The starting design is a 72-residue minibinder against an acylphosphatase from Eubacteriales.

Target sequence: MSFDGIRRMEEGKPEIVRKQYTFTGRVQGVGFRYSAQYLAQGLGVTGWVKNEWNGTVIMEAQGEKEQLDRLVQLLRKRSFIRIDYVAELTVPVQSELGFHVR

Starting binder sequence: MPYVWLKLEFNSERHTRAEGEARAEAQRRALEAASGLPVFAPVIPGELIKSPAGQREVERQYREFERRQAAQ

Predicted complex (target, then binder):
Amino acid sequence: MSFDGIRRMEEGKPEIVRKQYTFTGRVQGVGFRYSAQYLAQGLGVTGWVKNEWNGTVIMEAQGEKEQLDRLVQLLRKRSFIRIDYVAELTVPVQSELGFHVR
Amino acid sequence: MPYVWLKLEFNSERHTRAEGEARAEAQRRALEAASGLPVFAPVIPGELIKSPAGQREVERQYREFERRQAAQ
């Protein structure tokens, strides 16, 4: 019996994954997208981030699982950003350069 | 048995577990409809997400999910 996400996280193996995040809270109009881009570049994370009309922020991020976790952790620490909910799901990896604000 | 894994973290300082569960259920239903696959949608307080207690809680929720799949 194994839980793919849980077992892999516990093993700590480096693995390139891609995840789609939906952030809910005080996440628009607070520099979230630019913070995500800045932090992602420093962590070697590729992908994109955009505001949604419903007030959420959607981010697709690809990189080592530990670096994706670190990106989200650092976003939580930004003083203007308050994250109330994070939904994440794993999506197929893509060939992509950089991290873009959309 | 393929399934979609959707983890929801909630800020327990601002929201109750019941509120987090309601949001997760809404998202779970939407993903099931879009994907046609069962969705495992664990709900975890944000302060527990990287702790052993949080890991055990996700494991408990997964066993419940498995039981429901097997009963169907």

The binder's first strand runs along a target strand, with backbone hydrogen bonds from binder K7, E9 and N11 to target E88, V86 and D84, respectively. Binder L8, F10, H15 and R23 gather around target Y85. All structures described here, like all gains, losses and neutral effects, are computational estimates rather than measurements. Each trial is compared with the baseline, the best design up to that point.

Trial 1 makes E59Q in the binder's second helix, where the glutamate has no lasting target contact. Predicted binding is essentially unchanged, and the baseline stands. Glutamine makes no lasting contact either, so the charge seems to matter little.

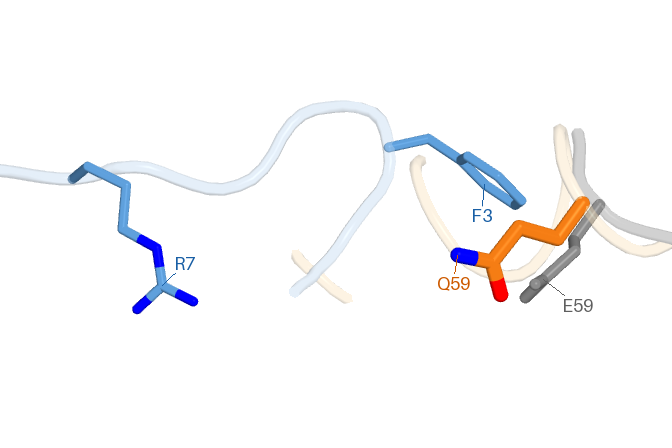
E59Q, with the old side chain in gray, the new one in orange, and target F3 and R7 in blue. Each close-up shows one of several predicted models, with close polar atoms joined by dashes; the text counts only contacts that most of the models share.

Trial 2, H15M, replaces a loop histidine that rests against target D84 and Y85 and hydrogen-bonds to Y85. The result is a predicted loss. The variant cannot be placed reliably on the target, but flexible methionine may be a poor substitute for a flat ring beside Y85.

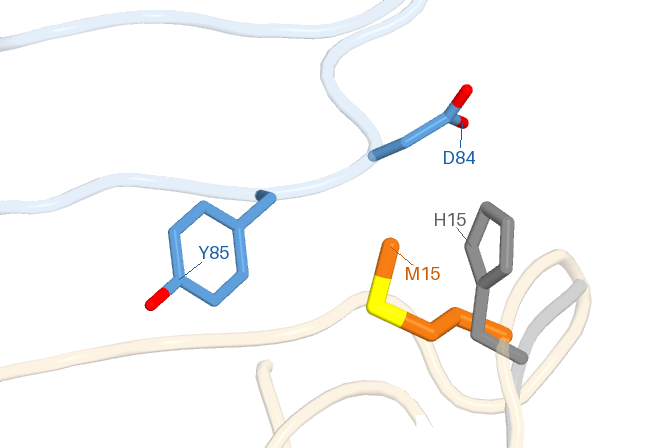
H15M beside target D84 and Y85.

In trial 3, R14D changes a loop arginine that forms a salt bridge with target D84 and lies against the similarly charged target R82. This is predicted to diminish binding sharply. No dependable pose emerges; reversing the charge probably turns attraction to D84 into repulsion.

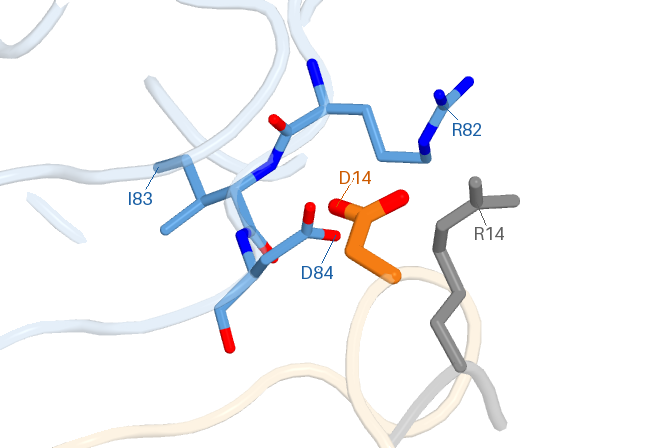
R14D overlaid on the baseline pose, with target R82, I83 and D84.

Trial 4 makes N11H just past the first strand, where the asparagine touches target D84 and pairs with its backbone. A large predicted loss follows. The binder's placement is uncertain, though the bulkier ring may not fit where the strand pairing ends.

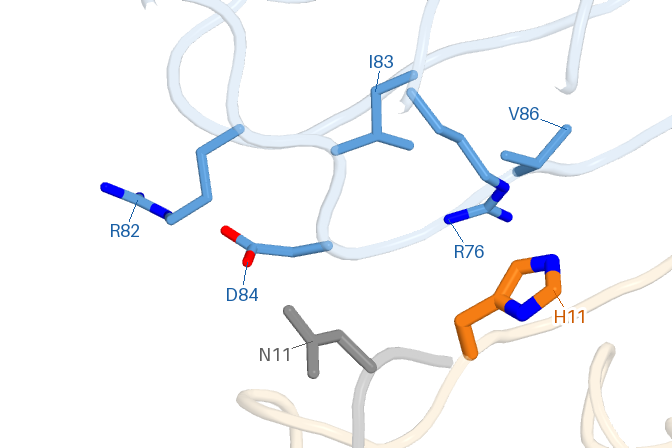
N11H near target R76, I83 and D84.

Trial 5, L8K, alters a strand leucine that sits against target Y85. The predicted loss is large, and no reliable complex is obtained. Lysine would likely bring a charge into the packing around Y85, where shedding its water is costly.

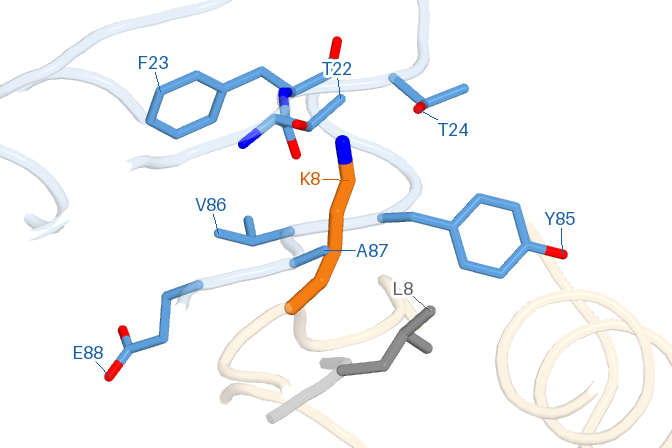
L8K overlaid on the baseline pose, with target residues including T24, Y85 and A87.

Trial 6 makes H15E at the loop histidine that contacts target D84 and Y85. Binding is predicted to diminish greatly. The pose is unresolved, but glutamate lacks the ring and would put a negative charge near D84, which may explain why it fares worse than methionine.

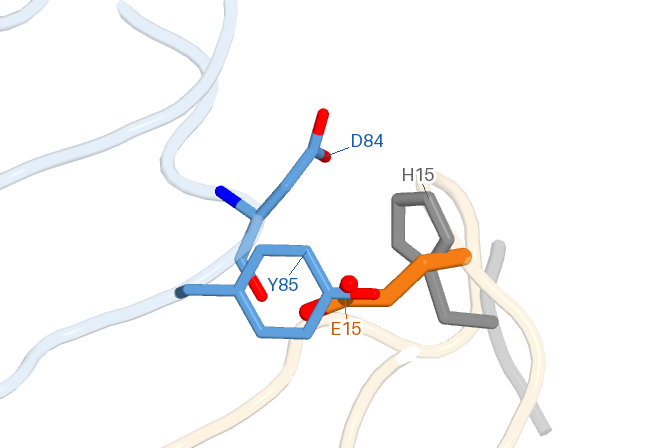
H15E overlaid on the baseline pose, with target D84 and Y85.

In trial 7, L6R replaces a strand leucine lying on target A87 and L89. It brings a predicted loss and leaves the binding mode uncertain. These nonpolar side chains presumably suit leucine better than a long, charged arginine.

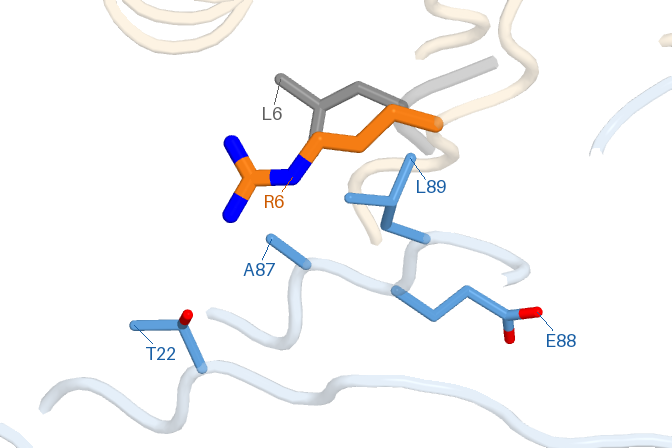
L6R with target T22, A87, E88 and L89.

Trial 8 makes E19L in the first helix, where the glutamate only grazes target Y85. The change is predicted to diminish binding substantially. There is no trustworthy pose, and so slight an original contact does not explain the result.

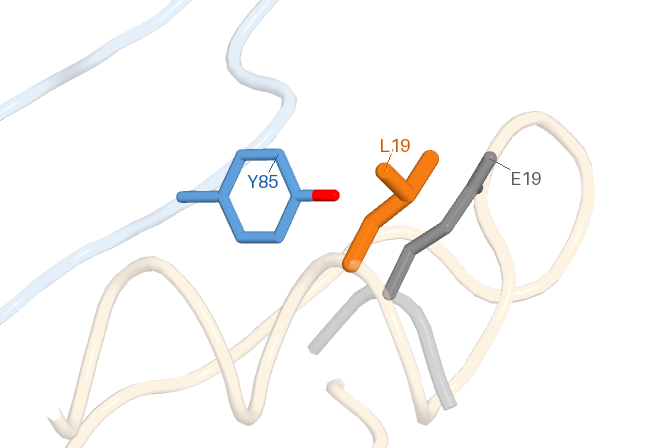
E19L near target Y85.

Trial 9, R23L, changes an arginine in the same helix that touches target T24 and Y85. The predicted effect is neutral, so the starting design remains the baseline. Leucine keeps the Y85 contact but not the one with T24, and binder L8 now reaches target A87. Packing against Y85 apparently needs no charge here.

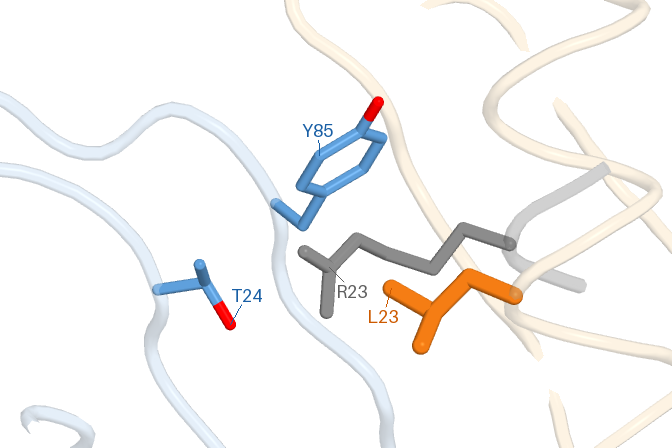
R23L with target T24 and Y85.

Trial 10 makes E9Y in the first strand. The glutamate forms a salt bridge with target R76, and meets target V86 through both packing and backbone pairing. The outcome is a large predicted gain, and E9Y enters the baseline. Tyrosine gives up the salt bridge but keeps both V86 interactions. Elsewhere, binder L8 meets target A87, binder N11 hydrogen-bonds to the target I83 backbone, and the binder G46 backbone bonds to R76, while binder R23 and L31 loosen from target T24 and L89. The broad aromatic ring may cover V86 better and help the paired strands settle.

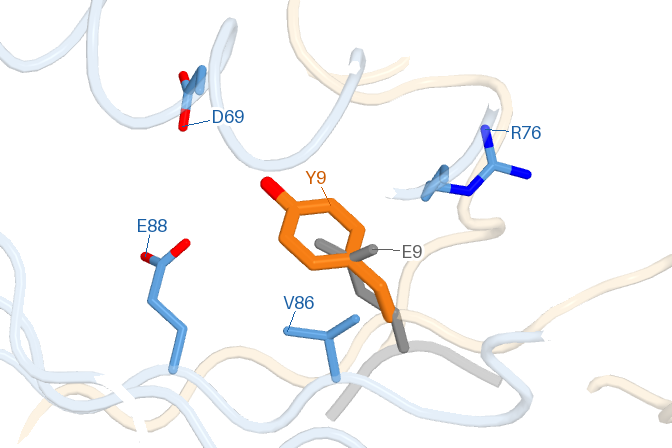
E9Y with target D69, R76, V86 and E88.

In trial 11, L31V shortens a first-helix leucine that now just brushes target L89. Binding is predicted to diminish, and the change is dropped. Valine has no steady contact, and binder W5 leaves target I6, although binder L6 and R23 regain target L89 and T24. Valine's shorter reach and weaker preference for helices may both contribute.

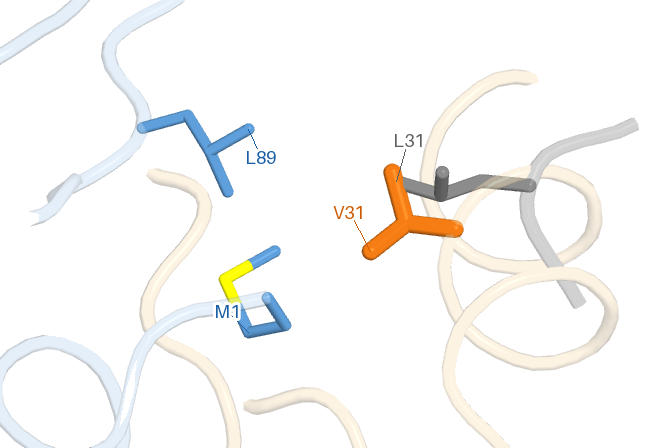
L31V near target M1 and L89.

Trial 12, K7T, replaces a strand lysine that touches target E88 and pairs with its backbone, close to the positive target K65. This is predicted to boost binding, and K7T joins E9Y in the baseline. Threonine keeps the backbone pairing, which now extends to binder W5 and target T90, and binder L6 settles onto target A87 and L89. The likely reasons are that β-branched threonine favors a strand conformation and that repulsion from K65 is removed.

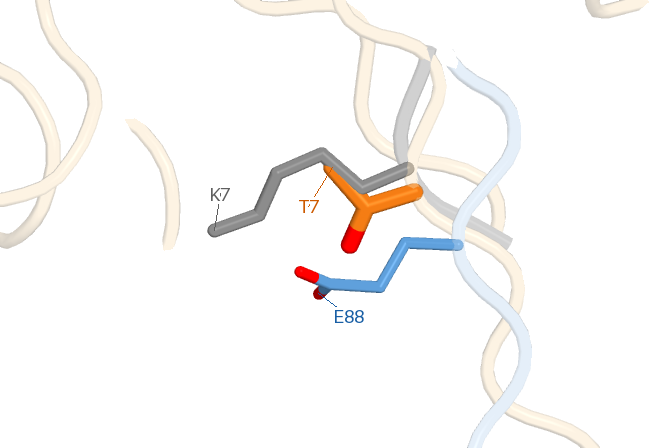
K7T beside target E88.

Trial 13 makes L31W at the helix leucine that lightly touches target L89. Predicted binding stays about level, and leucine is retained. Tryptophan does rest on L89, but fuller contact there appears to add little.

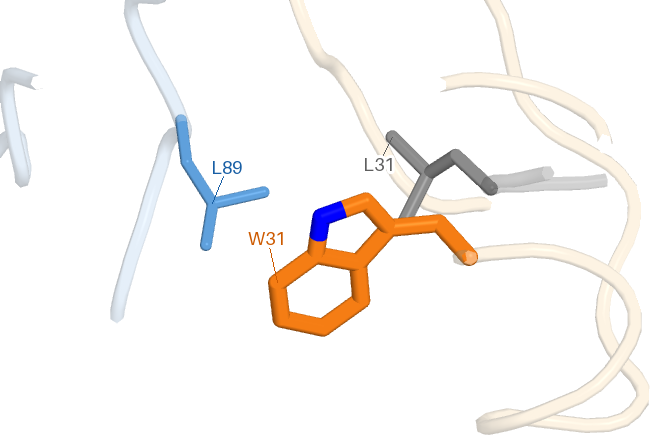
L31W beside target L89.

In trial 14, G46L adds a side chain to a loop glycine in marginal contact with target R76. A predicted gain results, and the change is carried forward. Leucine lies against target R76, I83 and V86, probably covering nonpolar surface that glycine leaves exposed, including the hydrocarbon stem of the arginine.

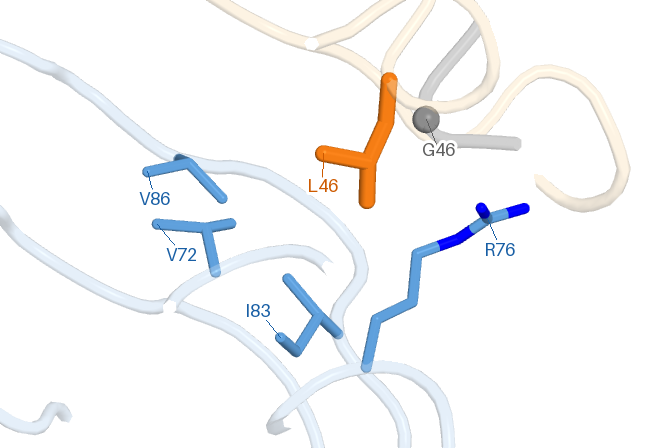
G46L with target V72, R76, I83 and V86.

Trial 15 applies L31W to the baseline containing G46L, where binder L31 still only skims target L89. There is no clear predicted gain or loss, and the baseline holds. Tryptophan again contacts L89, supporting the inference that extra bulk is tolerated without benefit.

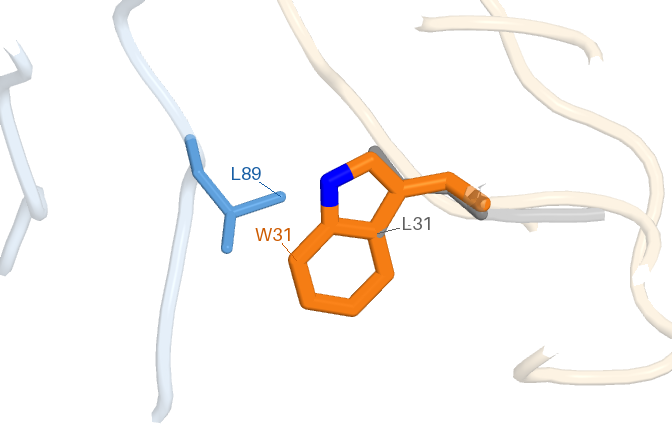
L31W with target L89.

Trial 16, N11I, replaces the loop asparagine, which now hydrogen-bonds to the target I83 backbone as well as touching and pairing with target D84. The predicted loss is large. Isoleucine keeps the D84 interactions and touches target R76 and I83, but the hydrogen bond to I83 disappears. Binder L46 also loses its packing on I83, binder I49 its backbone bond to target Q73, and binder E59 its contact with target F3. Together with N11H, this suggests that a compact amide is needed and that bulkier groups disturb their neighbors.

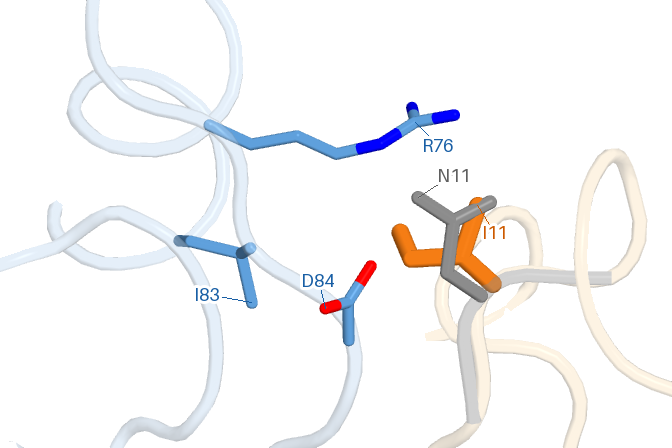
N11I with target R76, I83 and D84.

Trial 17 makes Y9I at the strand tyrosine, which pairs with target V86 and now lies across both V86 and E88. Binding is predicted to diminish steeply. Isoleucine keeps the V86 interactions but misses E88, which binder T7 touches instead. As glutamate also ranks far below tyrosine, the broad ring seems to supply something that hydrophobicity alone does not.

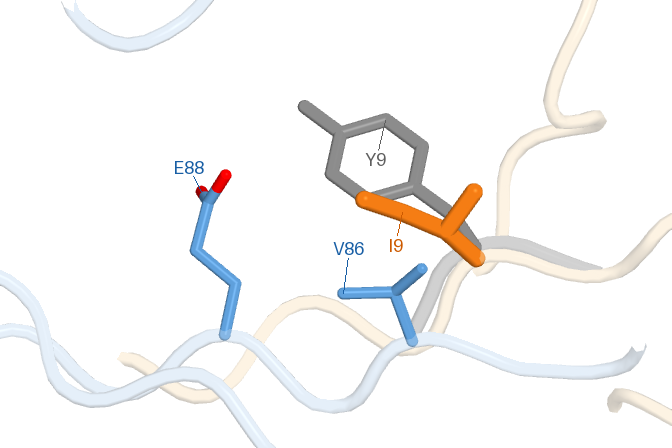
Y9I with target V86 and E88.

In trial 18, H15F replaces the loop histidine that touches target D84 and Y85 and hydrogen-bonds to the latter. The change is predicted to be neutral and is not kept. Phenylalanine contacts both residues without the hydrogen bond. Given the losses with methionine and glutamate, the ring probably matters more than that bond.

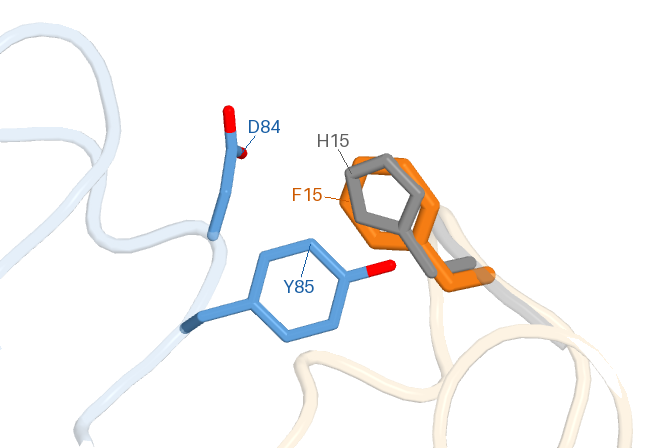
H15F beside target D84 and Y85.

The best design carries K7T, E9Y and G46L. It shows a large predicted gain over the start, and its interface is modelled with confidence.

Final binder sequence: MPYVWLTLYFNSERHTRAEGEARAEAQRRALEAASGLPVFAPVIPLELIKSPAGQREVERQYREFERRQAAQ

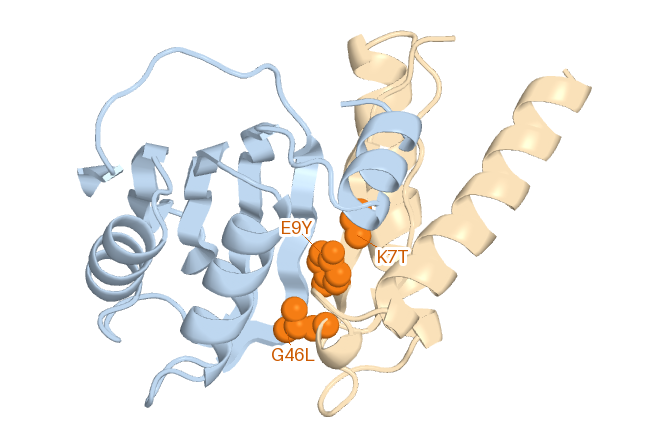
The final complex, with the target in pale blue, the binder in pale orange, and the side chains changed by K7T, E9Y and G46L as orange spheres.

The predictions favor a binder strand that pairs with the target backbone from D84 to T90. Along it, they favor leucines at binder positions 6 and 8 against target Y85, A87 and L89, an uncharged strand-forming threonine at 7, and tyrosine at 9 over target V86 and E88. In the following binder loop, they prefer asparagine at 11 to bond to the target I83 backbone, arginine at 14 to meet target D84, and an aromatic ring at 15 beside target Y85. A leucine at binder position 46 adds packing on target R76, I83 and V86.

The changes to avoid, by the same predictions, are positive charges at binder positions 6 and 8, negative charges at 14 and 15, bulkier residues at 11, and loss of the ring at 9 or 15. Binder position 31 accepts tryptophan but fares worse with valine, and binder E19 is better kept than changed to leucine, although its target contacts do not show why.